The site posed a problem of mixed chemistry: greasy and aromatic side chains lay among acidic and polar ones, which are costly to strip of water unless given a partner. It spanned helices and loops of a NifU-family SUF system FeS assembly protein from Chloroflexota, and the binder was a nanobody. Every structure here was computed, and every binding outcome was inferred from those structures rather than measured.

Target sequence: MYDFYRENILDHGMNPRNRGILDPADMDYEAHNPLCGDRLRLTLRLDEDRHIKELAWDGEGCAISQASASMLGEMIIGKSMEEVRQIDKQVIFDLIGIPLSMNRVKCALLSLKVLTVALYGLGEWEKREQADEDA

Starting nanobody: QVQLQESGGGLVQPGGSLRLSCAASGLISNASSMSWYRQAPGKERELVATTYTRANINQYADSVKGRFTISRDNAKNTVSLQMNSLKPEDTAVYYCNLRRWTGYTYDEYWGQGTQVTVSS

The predicted pose of the binder on its target:
């Protein structure tokens, strides 16, 4: 059975897009997933109209967290901060496209956490987390 | 169940344009993504373009960037692919695909395909 999504995850793992660190950067944030030890750092440059001009990410972790970072990064270059704000966890799940266990969900979401905090602050991420728990 | 039906394929000269359409029997607003794939004879099926319903974000294969545009019309329950500046290497059967999140897994639906032939 052909499974494009599993092959896409492997491709992003073997050929990560935008792997690196920008210096200088407008935004620079690193987060960890203490449950699995994943670590992800994201550096960004914005243009004058607050669109994402460049980004780079680096880190250590499982194939799901690495592929998620690579896919998300590739998708958001050129987007406005307002467009990026609309990206929620469901978008990440859609990108990954395969079933995930509960532990793998945390791996997949590390990229979105780092991005959300880098652009909008820790309070924004905490607000989104509280809304999910209350639902 | 979702049933998908492609239309708009045909024969076109290099440099020409075609617009493919995919009609769905169920609501596409619940889809996680809708995509166009293509398969040339003797080759593996490849992704051409995807639209993500929730964020209205589109992705394209490198080979079609700048030439192809995916769009959807939720009211008509359709997704379309505008193909400009067509090349002989775009010749393939084009398939519509829909994925819908069901928790920790996806339902996936495919159309029957529509032939696109780019030839002088």

Numbering ran sequentially along each chain, not by an antibody scheme. At the outset, the binder's CDR1 hydrogen-bonded to target Asp94 through Ser32, CDR2 lay against target Met75, Gln90 and Leu95, and CDR3 reached target Tyr5, Phe93 and the loop around Gly97. Each step altered the parent sequence, the best design up to that point.

The first step was Gln59→Lys in CDR2. All told, the variant was predicted to bind the target far more strongly. The glutamine had only grazed target Leu95, whereas the longer, positively charged lysine formed a salt bridge with target Glu74. That pairing was the likely source of the gain, and the variant became the parent sequence.

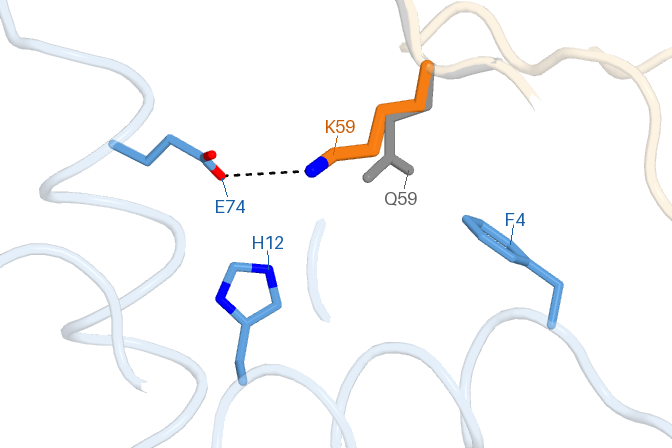
Gln59→Lys near target Phe4, His12 and Glu74, with the old binder laid onto the new pose, the old side chain gray, the new one orange and target residues blue. Throughout, dashed lines are the polar contacts of just the one model drawn; the text follows the consensus of the predictions, so the two can differ.

Ser33→Arg and Ser35→Pro, both in CDR1, rendered the binder much less potent in the prediction. Ser33 had hydrogen-bonded to target Tyr5; the arginine instead lay against target Phe4 and Leu95 and bonded to the latter's backbone. Position 35 stayed marginal to the interface. The pose shifted, and binder Ser32 lost target Asp94. Either arginine's bulk or proline's backbone constraint could have been responsible.

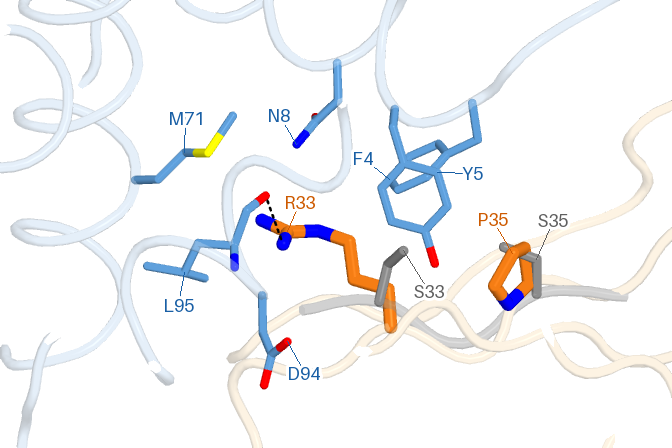
Ser33→Arg and Ser35→Pro near target Phe4, Tyr5, Asp94 and Leu95, with the old binder laid onto the new pose.

Per the model, Ile57→Tyr in CDR2 boosted affinity. The isoleucine had made only glancing contact with target Met75 and Leu95, while the ring settled against both, probably covering this hydrophobic patch more fully. The pose also shifted, with binder Arg54 trading its salt bridge from target Asp94 to Asp88. Tyr57 joined the parent sequence.

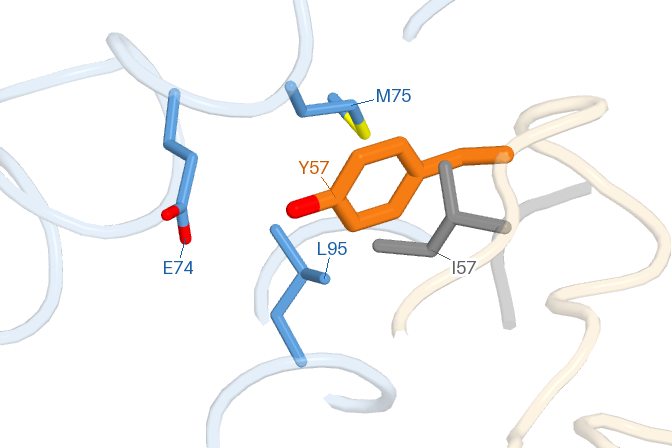
Ile57→Tyr beside target Glu74, Met75 and Leu95.

The bottom line on Tyr52→Phe with Arg54→Asn, both in CDR2, was much poorer predicted binding. Phenylalanine kept the tyrosine's contacts with target Asp94 and Leu95. The short, neutral asparagine gave up the salt bridge to target Asp88 and only brushed Gln90 and Val91. The lost charge was a plausible cause, though the missing hydroxyl could not be excluded.

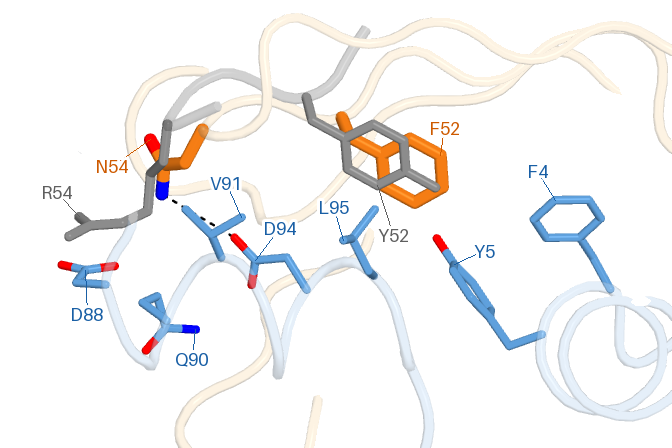
Tyr52→Phe and Arg54→Asn near target Asp88, Gln90, Asp94 and Leu95.

Next came Ser33→Thr in CDR1 and Tyr106→Phe in CDR3. Taken together, they were expected to make binding stronger. Threonine, like serine, hardly reached target Tyr5. Tyr106 had hydrogen-bonded to the target's Asp94 side chain and Phe93 and Asp94 backbone; phenylalanine gave up those bonds and rested on Asp94, Gly97 and Ile98. Binder Arg54 returned to target Asp94. Nonpolar packing may have suited this loop, but neither substitution was tested alone. Both entered the parent sequence.

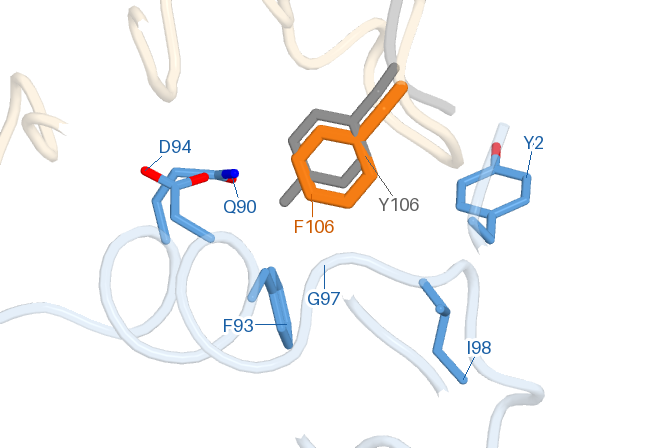
Tyr106→Phe among target Phe93, Asp94, Gly97 and Ile98.

Arg99→Met in CDR3 left the binder less potent, as modelled. Methionine preserved the arginine's packing against target Tyr2 and Tyr5 but could not donate its hydrogen bond to the target's Gly97 backbone. Binder Phe106 also came off target Asp94. A long chain alone apparently did not replace arginine's polar tip.

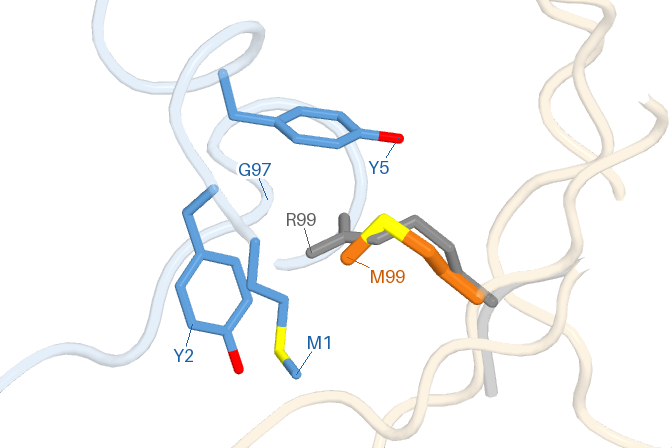
Arg99→Met near target Tyr2, Tyr5 and Gly97.

According to the model, Lys59→Gln in CDR2 with Thr105→Tyr in CDR3 lowered affinity. Glutamine exchanged the salt bridge with target Glu74 for a hydrogen bond to target Asn8. Thr105 had bonded to target Tyr2 and leaned on Pro99, whereas the larger tyrosine found no lasting partner. The result agreed with the first step, although either loss could have contributed.

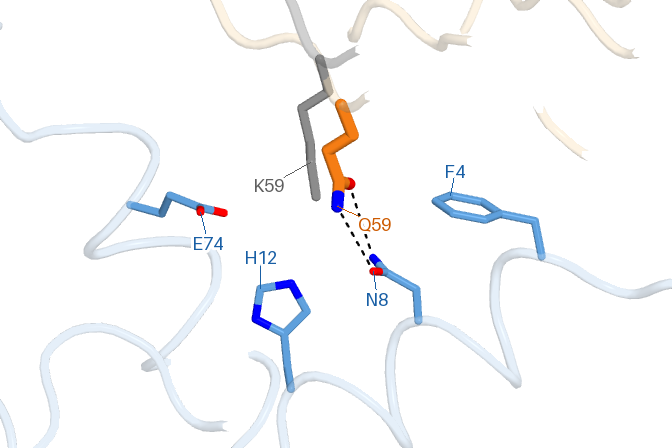
Lys59→Gln near target Asn8, His12 and Glu74.

For Tyr57→Asp in CDR2 with Arg99→Leu in CDR3, the prediction came down to far poorer binding. The complex could not be placed reliably, so no new contacts could be read. On chemical grounds, aspartate was a poor replacement for a ring lying on target Met75 and Leu95, and leucine had no side-chain donor for the target's Gly97 backbone.

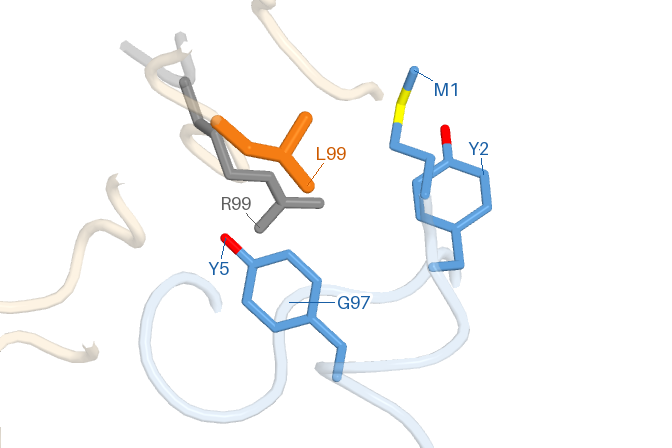
Arg99→Leu with target Tyr2, Tyr5 and Gly97.

Overall, the Arg99→Asn variant was computed to bind far more weakly. Asparagine scarcely met target Tyr5 and lost both Tyr2 and the Gly97 backbone bond. Elsewhere in CDR3, Trp101 moved from target Gln90 toward Ile98 and Pro99. Since methionine had cost less, the position seemed to need reach as well as a donor.

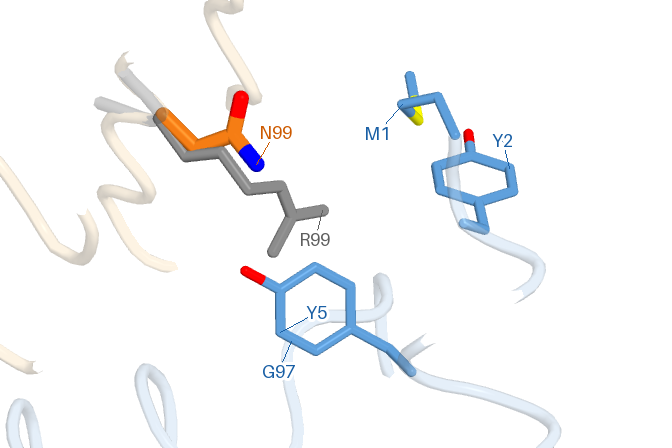
Arg99→Asn near target Tyr2, Tyr5 and Gly97.

Phe106→Val in CDR3 reduced the binder's predicted potency. The ring had spanned target Asp94, Gly97 and Ile98, while valine met only target Pro99, and binder Trp101 lost target Gln90. Hydrophobicity alone appeared insufficient, perhaps because a small branched side chain could not cover the same surface.

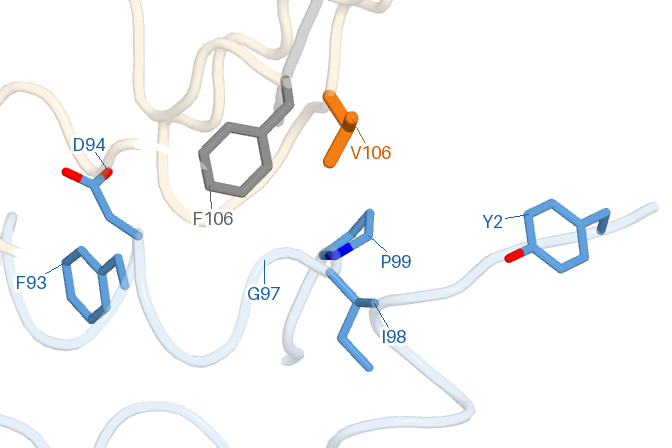
Phe106→Val near target Asp94, Gly97, Ile98 and Pro99.

In the model, Asn56→Ser in CDR2 with Glu108→Tyr in CDR3 decreased affinity. Position 56 still bonded to target Lys79 through its backbone. The tyrosine kept glutamate's contact with target Met1 and added Tyr5, and binder Arg99 gained hydrogen bonds, although binder Ser32 no longer packed against target Asp94. These contacts did not clearly explain the decline.

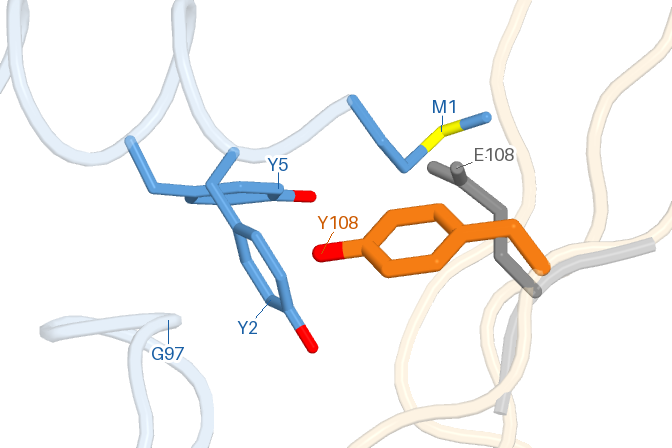
Glu108→Tyr near target Met1, Tyr2 and Tyr5.

The net result of Ser32→Lys in CDR1 and Trp101→Gln in CDR3 was much poorer computed binding. Lysine stayed against target Asp94 but lost serine's hydrogen bond and formed no salt bridge. Tryptophan had bonded to target Gln90 and covered it and Phe93, which glutamine merely skimmed. Binder Arg54 also left target Asp94 for Asp88. Both substitutions removed interactions, so the cost could not be apportioned.

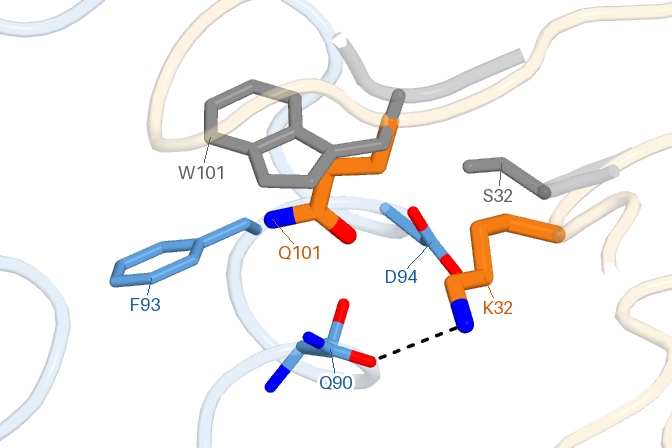
Trp101→Gln and Ser32→Lys near target Gln90, Phe93 and Asp94.

With Ser32→Gly in CDR1 and Arg99→Phe in CDR3, the variant was on the whole predicted to bind much more weakly. Glycine, lacking a hydroxyl, all but let go of target Asp94. Phenylalanine rested on target Tyr2 and Gly97 but lost Tyr5 and the backbone bond. Removing a donor from each loop plausibly loosened the interface.

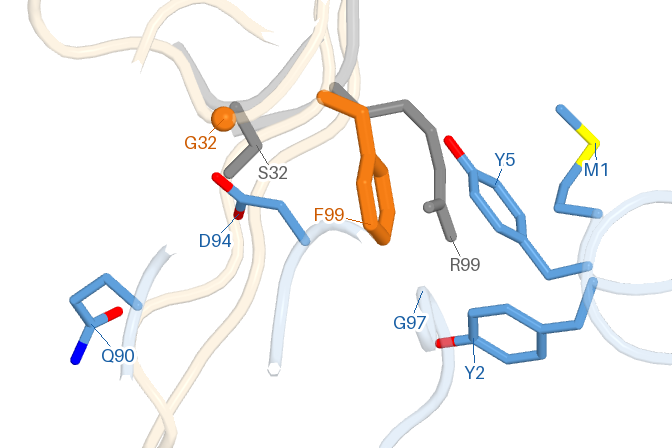
Arg99→Phe and Ser32→Gly near target Tyr2, Tyr5, Asp94 and Gly97.

Ser32→Leu in CDR1 with Tyr52→Phe in CDR2 made the modelled binder far less potent. Leucine held no stable contact where serine had bonded to target Asp94, and binder Arg54 and Phe106 also left that aspartate. Phe52 again retained the tyrosine's packing. Suspicion fell on leucine, a poor partner for a carboxylate, but Phe52 had now appeared in two unfavorable pairs and could not be cleared.

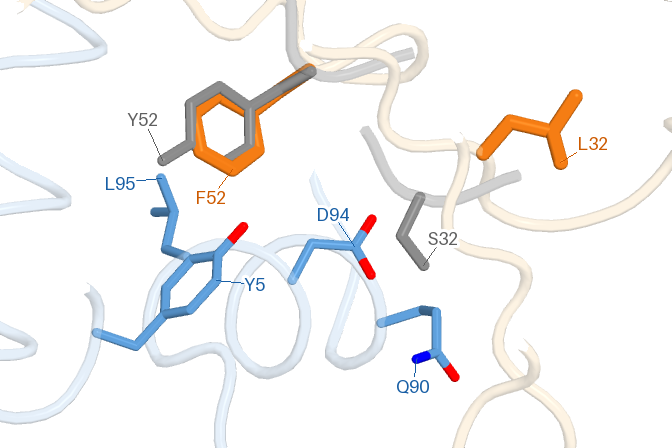
Tyr52→Phe and Ser32→Leu near target Gln90, Asp94 and Leu95.

Per the model, Glu108→Lys in CDR3 did not appreciably alter affinity. Glutamate had touched target Met1, and lysine made no persistent contact. Tolerance of a charge reversal suggested that this contact contributed little. The parent sequence kept Glu108.

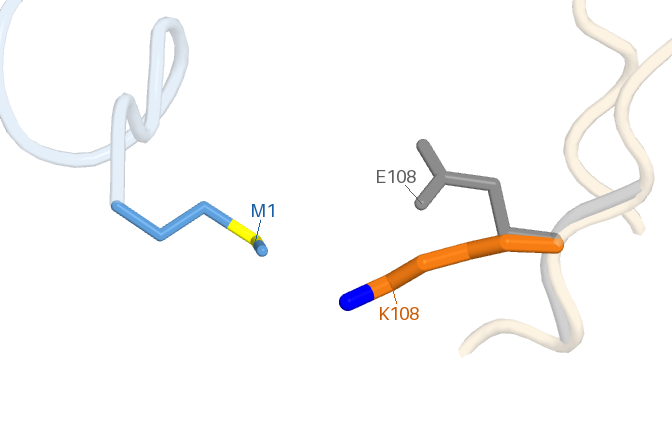
Glu108→Lys with target Met1.

The bottom line on Ser32→Tyr in CDR1 with Tyr57→Met in CDR2 was far poorer expected binding. Tyr32 lost target Asp94 and only grazed Gln90, so a hydroxyl on a bulky ring seemed no substitute for serine's. Met57 kept target Met75 but exchanged Leu95 for Lys79, Glu83 and Ile87. The pose shifted, and binder Asn56 lost its backbone bond to target Lys79. Either substitution could have driven the movement.

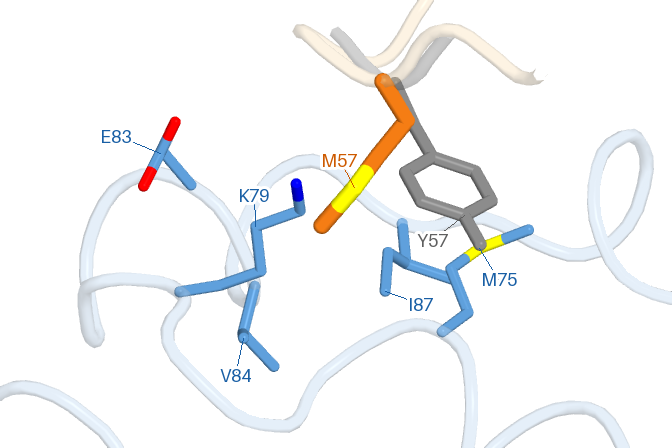
Tyr57→Met near target Met75, Lys79, Glu83 and Ile87, with the old binder laid onto the new pose.

The best design overall carried Ser33→Thr, Ile57→Tyr, Gln59→Lys and Tyr106→Phe. It was predicted to bind far better than the starting nanobody, with a confidently modelled interface.

Final nanobody: QVQLQESGGGLVQPGGSLRLSCAASGLISNASTMSWYRQAPGKERELVATTYTRANYNKYADSVKGRFTISRDNAKNTVSLQMNSLKPEDTAVYYCNLRRWTGYTFDEYWGQGTQVTVSS

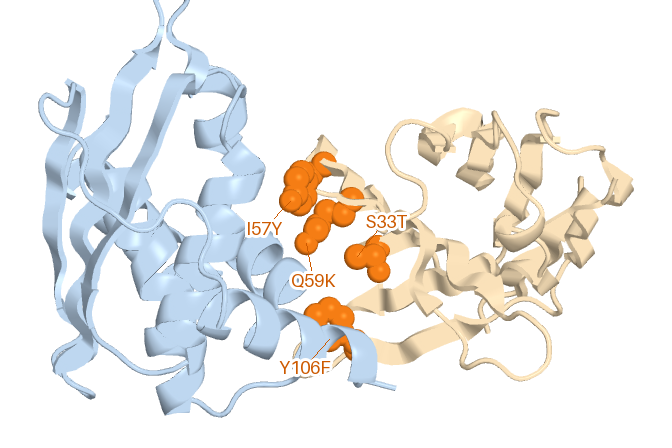
The whole final complex, with the target pale blue, the binder pale orange and side chains that differ from the start as orange spheres.

For this target, the predictions favored a lysine at binder position 59 to pair with target Glu74, an aromatic ring at 57 over target Met75 and Leu95, and a long hydrogen-bond donor, arginine, at 99 to lie along target Tyr2 and Tyr5 and reach the Gly97 backbone. At 106, phenylalanine was preferred to valine against target Gly97 and Ile98. Single substitutions supported each of these preferences.

With less certainty, because they were changed only in pairs, the predictions favored keeping the binder's small polar Ser32, cationic Arg54 and aromatic Tyr52 around target Asp94, and Trp101 against target Gln90 and Phe93. They argued against shortening or neutralizing the basic side chains, shrinking the aromatic ones, or replacing Ser32 with glycine or anything bulky. Charge at binder position 108 appeared to matter little.